Biochemist: A tryptophan stands out on this helical face of adenylate kinase from the Parcubacteria group, with a minibinder modelled against it.

The target is MIPKATTLMFLGRSGSGKDTQIEMLMKRPDFAGAIETNTGNMLREMAKKESILGKKVKEILETGGLMPGWLSFTAWESYLIDKAKGDEILFTAGSPRRMEEAELEDKALEFLGRPKPVGVYISVSREEAKKRLLLRKRGDDTEESIENRLSWFDENVLPIAEHYRKEGRLIEVDGEGSQEEVFGRLQKGIEDYFSNK

The starting binder is SAAEAFQRQVDRDLNGLAERAAARDGSPASQDLVLQIETFHWLFSTHLGRNLAELRRRGASEEEVAAELRFKGLFVDFLKQYFTELIAQ

This is the structural model for those sequences.
């Protein structure tokens, strides 16, 4: 159903449930062999390094700030280098976070002979995302860091969704409701997108 | 080994690019570009080392290792082109 070498860039506020939705997708037989890249996990690994770079990454993560675009792109690419071998389906979470990353990712995938990525925007209201984040138990989450992450998402990631939409490369999914309701919408959105292309 | 030769070539290429970036004009932008090149170099080498250790652990053939190196070479080629363009700015 989904063409080989497809890249899905999952966009959504922290708390939107996008990681859970990716896990549920990856259990499907037609996604056997798909690779998930998680830029947030790579950045957290970098933050452990005893170096000037590691200290800067750690500071940004602790305040809920937004990484420089070149750094997030480097993390995305290095994770892709680690995992991808050819025409696997790729699911990306945590990138792009800035327009410059989205543009570089388009170019990088093209250089590798792959189609441009398709954005998958799982939307929840800012209020619902904040509620979910305050209820979960992450050791590095403060109300301030949560507000910072929500703010930079609205300012930087939403324009990327519009970029994908203008090019006909966006799947929009209402993220409100139960995980199963959202998964049903996600699956239908993906099916409709690739059936009409 | 082929893997050692590949890593040495990557080191020569990326160190050379970092030196060119540093020689540009000493601006904050040139310093940031050096940091970008060095960050990629470190991350790539770390991931390659992990991948090669895993391939060796499971008894991968020399053909499998060569295929891995060719694929990773595509990423290096992309970045060399990208960094070269940034240096020229």
């Amino acid at each position: 159903m989904i063409p080989k070498a497809t890249t899905l860039m999952f966009l959504g506020r922290s708390g939107s449930g996008k990681d859970t939705q990716i896990e549920m997708l990856m259990k499907r037989p037609d996604f056997a062999g798909a690779i998930e890249t998680n830029t947030g996990n790579m950045l957290r690994e970098m933050a452990k390094k005893e170096s000037i770079l590691g200290k800067k990454v750690k500071e940004i993560l602790e305040t809920g700030g937004l990484m420089p675009g070149w750094l997030s792109f480097t993390a995305w690419e290095s994770y892709l280098i680690d995992k991808a071998k050819g025409d696997e389906i790729l699911f990306t979470a945590g990138s792009p976070r800035r327009m410059e990353e989205a543009e570089l990712e388009d170019k990088a995938l093209e250089f590798l002979g792959r189609p441009k990525p398709v954005g998958v925007y799982i939307s929840v209201s800012r209020e619902e995302a904040k509620k979910r984040l305050l209820l979960r138990k992450r050791g590095d989450d403060t109300e301030e860091s949560i507000e910072n992450r929500l703010s930079w998402f609205d300012e930087n990631v939403l324009p990327i969704a519009e970029h994908y939409r203008k090019e006909g490369r966006l799947i929009e999914v209402d993220g409100e409701g139960s995980q199963e309701e959202v998964f049903g919408r996600l699956q239908k959105g993906i099916e409709d997108y690739f059936s009409n292309k | 080994s082929a893997a050692e030769a590949f890593q040495r070539q990557v080191d020569r290429d990326l160190n050379g690019l970092a030196e060119r970036a540093a020689a540009r004009d000493g601006s904050p932008a040139s310093q940031d570009l050096v940091l970008q090149i060095e960050t990629f170099h470190w991350l790539f080498s770390t991931h390659l080392g992990r991948n090669l250790a895993e391939l060796r652990r499971r008894g991968a053939s020399e053909e499998e290792v060569a295929a891995e190196l060719r694929f990773k070479g595509l990423f290096v080629d992309f970045l060399k082109q990208y960094f070269t363009e940034l240096i020229a700015q």

How do they meet?

Structural biologist: The binder's second helix covers that tryptophan, target Trp70, while its third lays aromatic rings against target Leu80, Ile81, Phe111 and Leu112. All structures and outcomes here are computed predictions, untested by experiment. Each mutant is compared with the baseline, the best design so far.

Biochemist: What does Leu74Tyr do in the binder's third helix?

Structural biologist: Predicted binding is weaker, so leucine stays. It rests against target Leu112, where a larger, more polar ring may fit poorly, though the mutant cannot be placed reliably.

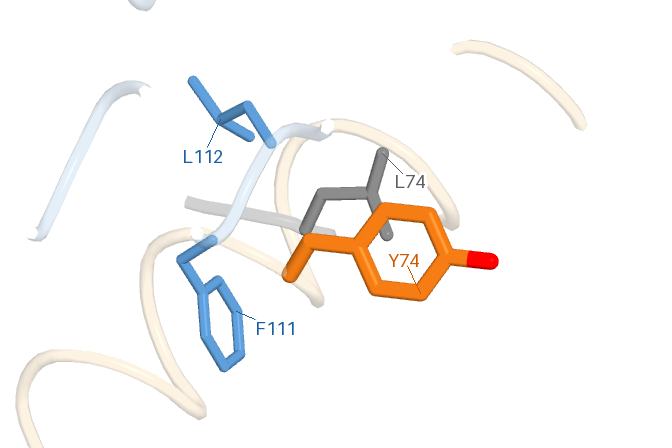
Leu74Tyr near target Phe111 and Leu112, with the old side chain gray, the new one orange and target residues blue. These views use one predicted model apiece and draw its polar contacts as dashes; the text follows the consensus of the predictions, so the two can differ.

Biochemist: And Gln36Leu/His47Thr, in the second helix?

Structural biologist: It scores below the baseline. Gln36 normally lies on target Trp70, and His47 on target Ser78 and Asp82. With the mutant's position uncertain, neither edit can be singled out.

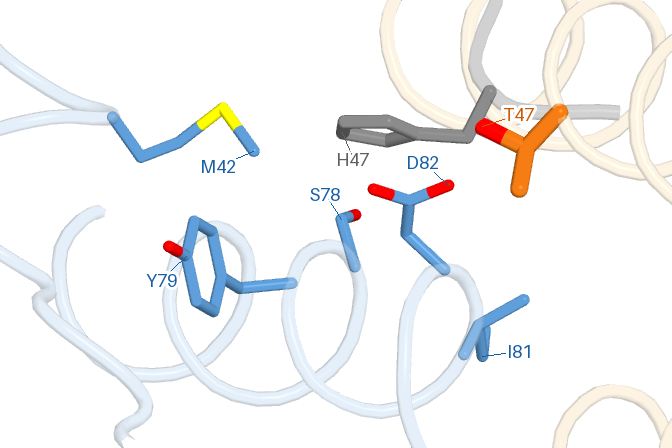
His47Thr beside target Ser78, Ile81 and Asp82.

Biochemist: What about Leu43Val/Asp77Glu?

Structural biologist: Predicted binding is much stronger, and both edits enter the baseline. Leu43 touches target Met46, whereas Val43 meets target Thr74 and Ser78, and binder His47 gains target Ile81. Position 77 keeps its contact with target Phe111. The shorter valine may seat the helix better, but the edits are not separated.

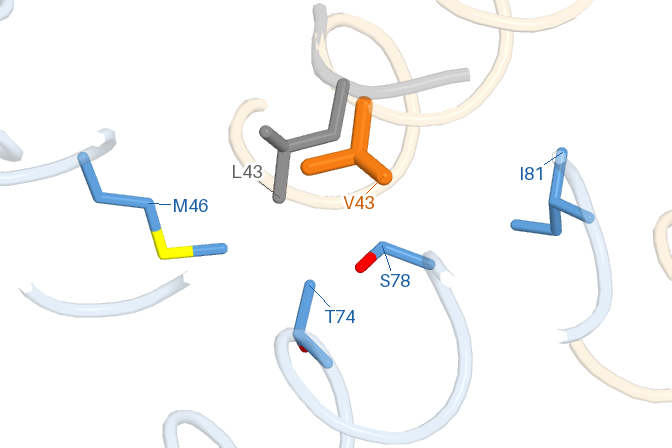
Leu43Val among target Met46, Thr74, Ser78 and Ile81.

Biochemist: How does Phe78Tyr/Tyr82Val fare in the third helix?

Structural biologist: It scores far below the baseline. Tyr78 keeps target Lys107, Ala108 and Phe111 and hydrogen-bonds to the backbone of target Leu104, a residue Val82 still touches. Binder His47 loses target Ile81. Burying a hydroxyl may cost more than that bond repays, or valine may cover too little.

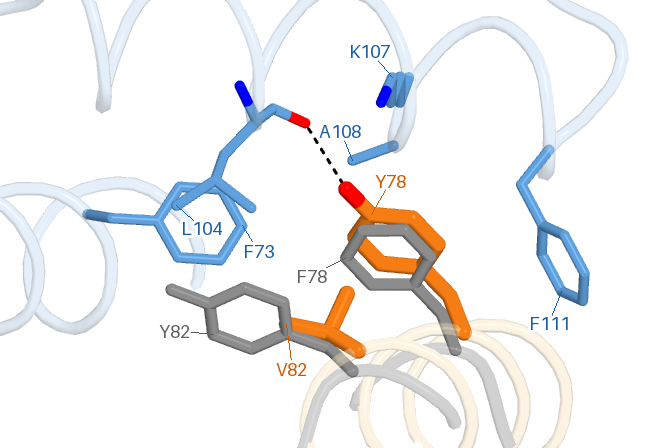
Phe78Tyr/Tyr82Val against target Leu104, Lys107, Ala108 and Phe111.

Biochemist: And Phe71Asp/Phe75Tyr, earlier in that helix?

Structural biologist: That pair is expected to hurt badly. Phe71 covers target Ala84, while Asp71 only grazes target Lys85. Tyr75 retains target Leu80, Ile81 and Leu112 and adds a backbone hydrogen bond, so the lost ring at 71 seems the likelier cause.

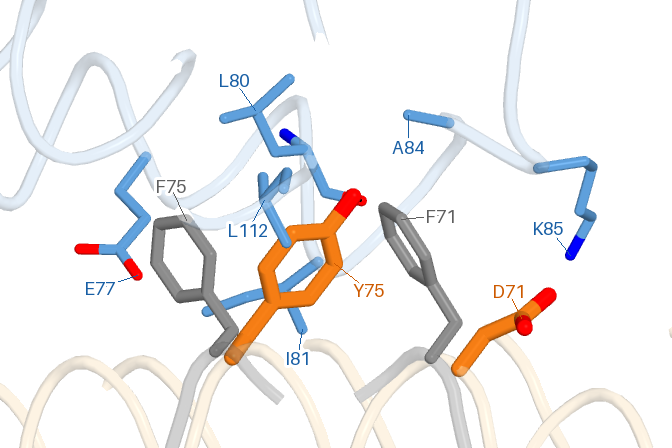
Phe71Asp/Phe75Tyr near target Leu80, Ile81, Ala84 and Lys85.

Biochemist: What happens with Gln36Lys/Phe78Asp?

Structural biologist: Predicted binding is far weaker, with no dependable arrangement of the complex. Lysine brings charge to the position by target Trp70, and aspartate replaces a ring lying against target Ala108 and Phe111. A carboxylate probably suits that greasy patch poorly.

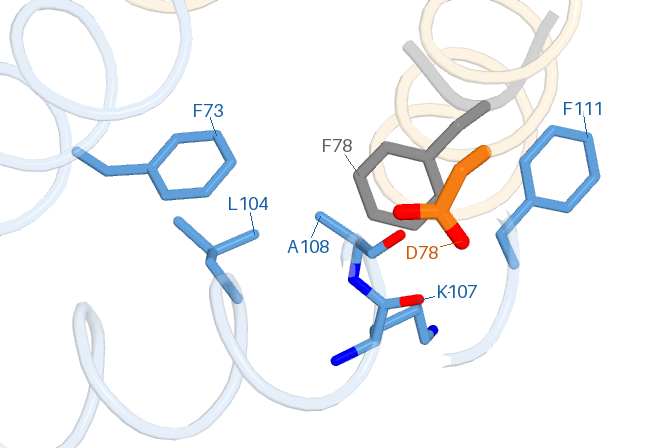
Phe78Asp with target Phe73, Ala108 and Phe111.

Biochemist: And Tyr82Glu alone?

Structural biologist: It scores far above the baseline and is carried forward. Tyrosine's contact with target Leu104 gives way to a salt bridge with target Lys107. That charge pairing plausibly explains the gain, even though binder Lys72 loses its packing against target Ile81.

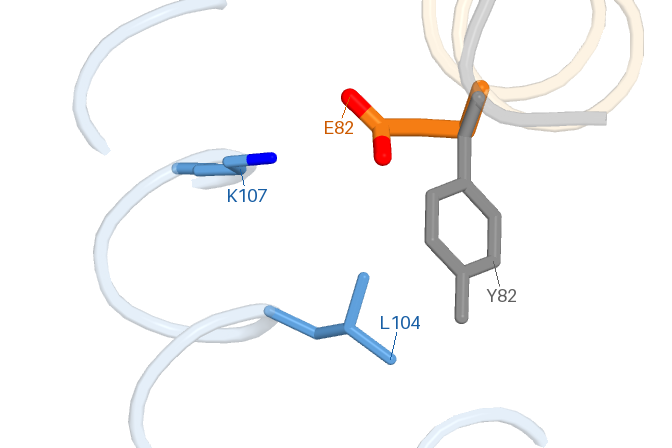
Tyr82Glu beside target Leu104 and Lys107.

Biochemist: What of Trp42Gln/His47Asp?

Structural biologist: It is predicted to be very damaging, and its placement is unclear. Trp42 spans target Met42, Met46, Lys49 and Leu53, a surface glutamine is unlikely to cover. His47 touches target Asp82, which might repel an aspartate.

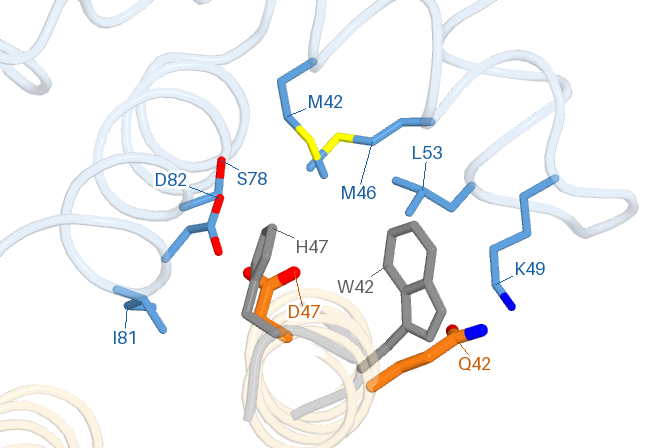
Trp42Gln/His47Asp laid onto the earlier design's pose, near target Met42, Met46, Leu53 and Asp82.

Biochemist: And Trp42Ala/Phe75Leu?

Structural biologist: This scores far below the baseline. Ala42 makes no lasting contact. Leu75 keeps target Ile81 and meets target Glu77 but gives up target Leu80 and Leu112. Neighbouring binder residues pick up contacts, apparently too little to replace the rings.

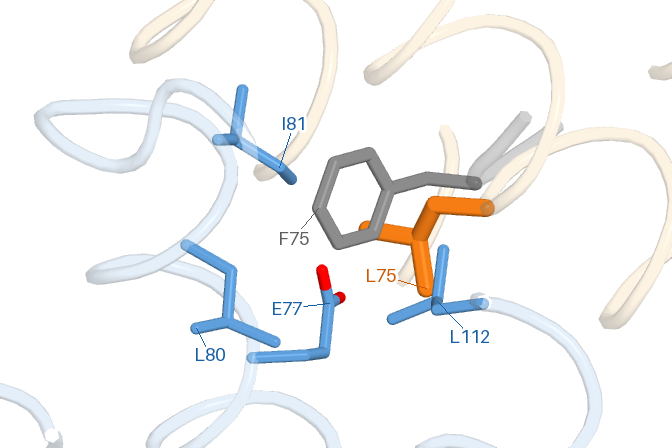
Phe75Leu among target Glu77, Leu80, Ile81 and Leu112.

Biochemist: What does Asp32Glu/Leu79His do, across both helices?

Structural biologist: It is expected to help, and becomes the baseline. Asp32 only brushes target Trp70; the longer Glu32 lies against it, hydrogen-bonds to it and forms a salt bridge with target Lys56. Leu79 hardly reaches target Phe73 and Glu77, whereas His79 contacts both and hydrogen-bonds to the glutamate. Either edit, or both, could supply the gain.

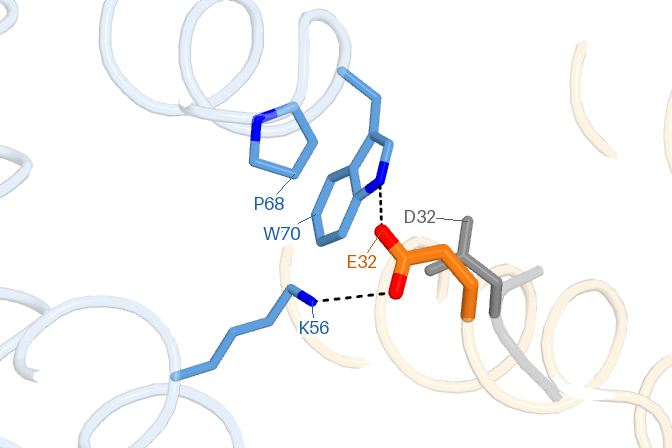
Asp32Glu with target Lys56, Pro68 and Trp70.

Biochemist: How about Arg50Gln/Phe75Tyr?

Structural biologist: Predicted binding is about unchanged. Position 50 has no stable partner either way, and Tyr75 keeps target Leu80, Ile81 and Leu112, though binder Leu74 loses target Phe111. The baseline stays, and this tolerance of tyrosine points further to Phe71Asp as the earlier problem.

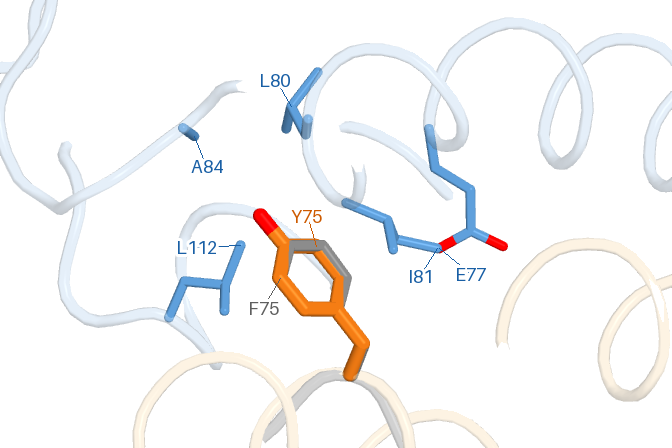
Phe75Tyr against target Leu80, Ile81 and Leu112.

Biochemist: And Gln36Met/His79Arg?

Structural biologist: It scores level with the baseline and is not adopted. Methionine lies on target Trp70 as glutamine does. Arg79 keeps histidine's partners, forming a salt bridge with target Glu77, and adds a hydrogen bond to target Thr74, while binder Leu35 loses target Lys56. The added polar links bring no evident net benefit.

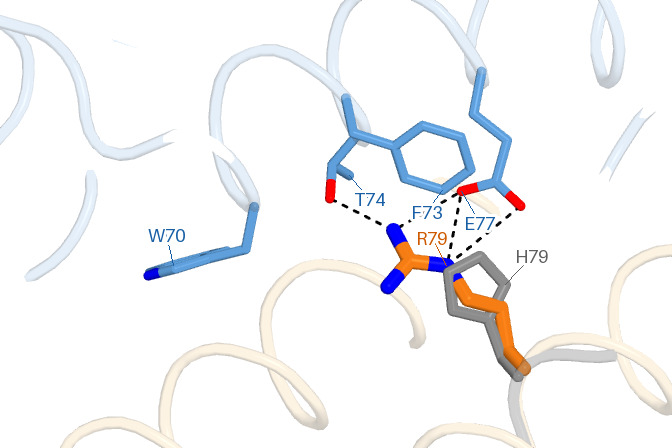
His79Arg near target Phe73, Thr74 and Glu77.

Biochemist: What comes of Thr39Trp/Phe78Met?

Structural biologist: Much weaker predicted binding. Trp39 keeps target Leu53 and Trp70 and adds target Met46 and Thr74, but binder Glu32 loses its salt bridge and binder Trp42 loses target Leu53. Met78 gives up target Lys107. Crowding at 39, the missing ring at 78, or both may be responsible.

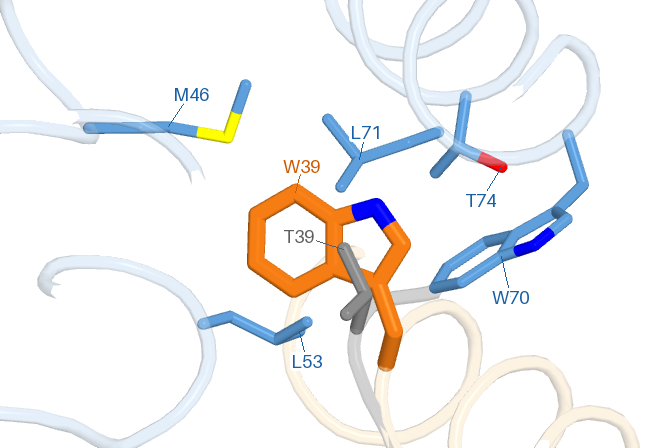
Thr39Trp among target Met46, Leu53, Trp70 and Thr74.

Biochemist: And Phe44Ile/Phe78Val?

Structural biologist: The pair is predicted to be damaging. Ile44 still touches target Ile81, but Val78 keeps only target Phe111, losing target Phe73, Lys107 and Ala108. Binder Glu32 also loses its salt bridge. Valine seems too short to span that patch, though the isoleucine may contribute.

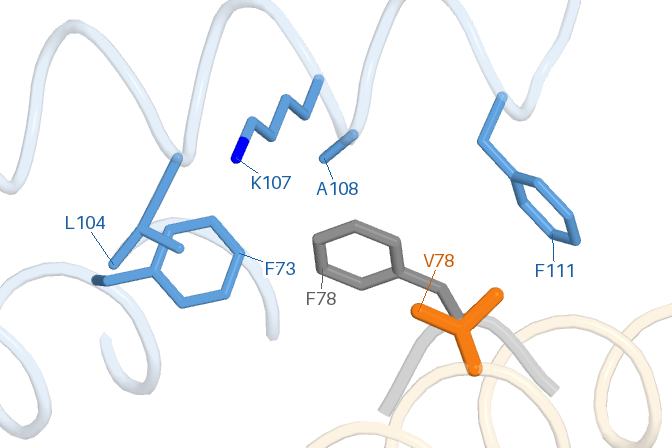
Phe78Val with target Phe73, Lys107, Ala108 and Phe111.

Biochemist: Where does His47Arg/Glu82Phe land?

Structural biologist: It scores about even with the baseline, which stays. Arg47 keeps target Ile81 and Asp82, adding target Met42 and a salt bridge to target Glu45. Phe82 trades the bridge to target Lys107 for contact with target Leu104, and binder His79 loses packing. A gain and a loss may be cancelling.

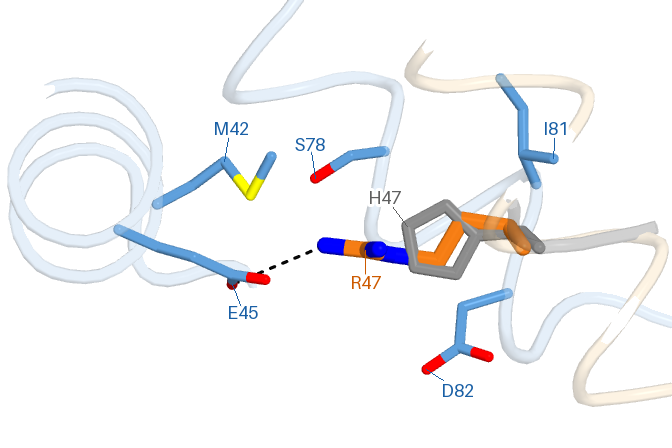
His47Arg beside target Met42, Glu45, Ile81 and Asp82.

Biochemist: What about Gln36Met by itself?

Structural biologist: It is predicted to be tolerated, with no clear gain, so glutamine remains. Both side chains lie on target Trp70, suggesting that this contact does not need the amide. Elsewhere, binder Leu74 slips off target Phe111.

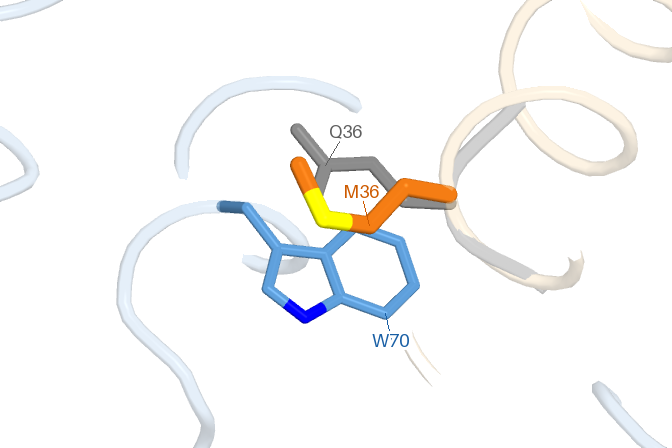
Gln36Met against target Trp70.

Biochemist: And Phe40Ile/Phe75Val?

Structural biologist: That mutant scores below the baseline. Phe40 rests on target Glu77, which isoleucine only skims. Val75 loses target Leu80, and binder Val43 and Leu74 shed contacts too. The smaller, branched side chains probably leave the interface underfilled.

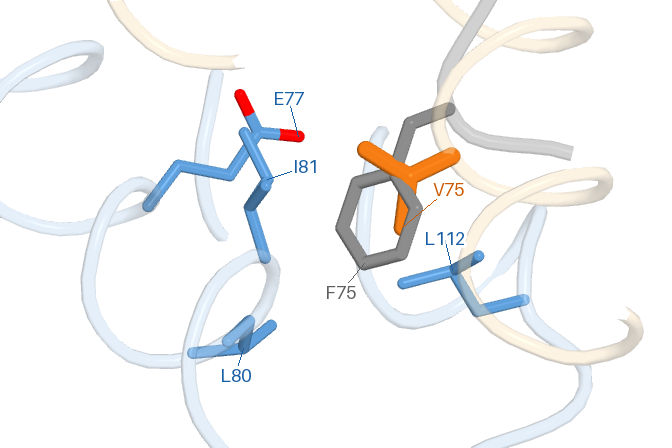
Phe75Val near target Leu80, Ile81 and Leu112.

Biochemist: What does Ala66Glu/Lys72Phe do?

Structural biologist: It is expected to hurt greatly. Position 66 has no persistent contact before or after. Lys72 hydrogen-bonds to the backbone of target Ile81, whereas phenylalanine can only lean on that residue. Binder Phe44 loses target Ile81, and binder Asn51 loses its bond to the backbone of target Asp82. Those losses may outweigh removing a like charge near target Lys85.

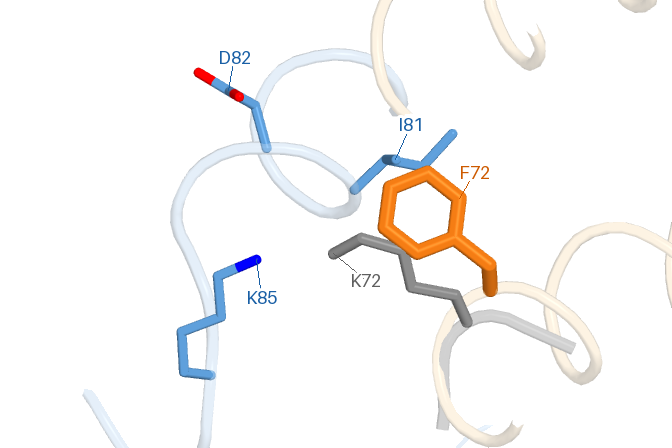
Lys72Phe with target Ile81, Asp82 and Lys85.

Biochemist: Which design ranks highest overall?

Structural biologist: The one carrying Asp32Glu/Leu43Val/Asp77Glu/Leu79His/Tyr82Glu. Its predicted binding is far stronger than the starting binder's, and its interface is confidently modelled.

Its sequence is SAAEAFQRQVDRDLNGLAERAAARDGSPASQELVLQIETFHWVFSTHLGRNLAELRRRGASEEEVAAELRFKGLFVEFHKQEFTELIAQ

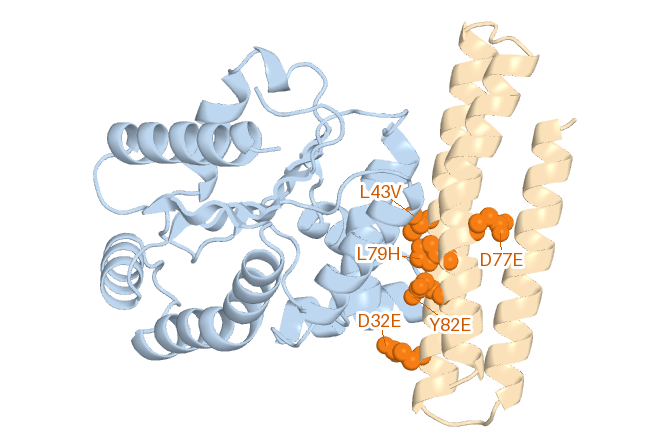
The whole final complex, target pale blue and binder pale orange, with side chains that differ from the start as orange spheres.

Biochemist: So what does this target want from a binder?

Structural biologist: The predictions favor an aromatic core: Trp42 over target Met42 and Met46, Phe71 on target Ala84, phenylalanine or tyrosine at 75 against target Leu80, Ile81 and Leu112, and Phe78 against target Phe73 and Phe111. Compact Thr39 and Val43 accompany them, along with Phe40 and Leu74, while glutamine or methionine serves at 36.

Around that core they favor matched polar partners: Glu82 for target Lys107, Glu32 for target Lys56 and Trp70, histidine or arginine at 79 for target Glu77, and Lys72 for the backbone of target Ile81. Glu82 has the cleanest support, since most other preferences rest on paired edits. The predictions argue against shrinking the core rings, placing aspartate at 47, 71 or 78, and putting bulky aromatics at 39, 72 or 74.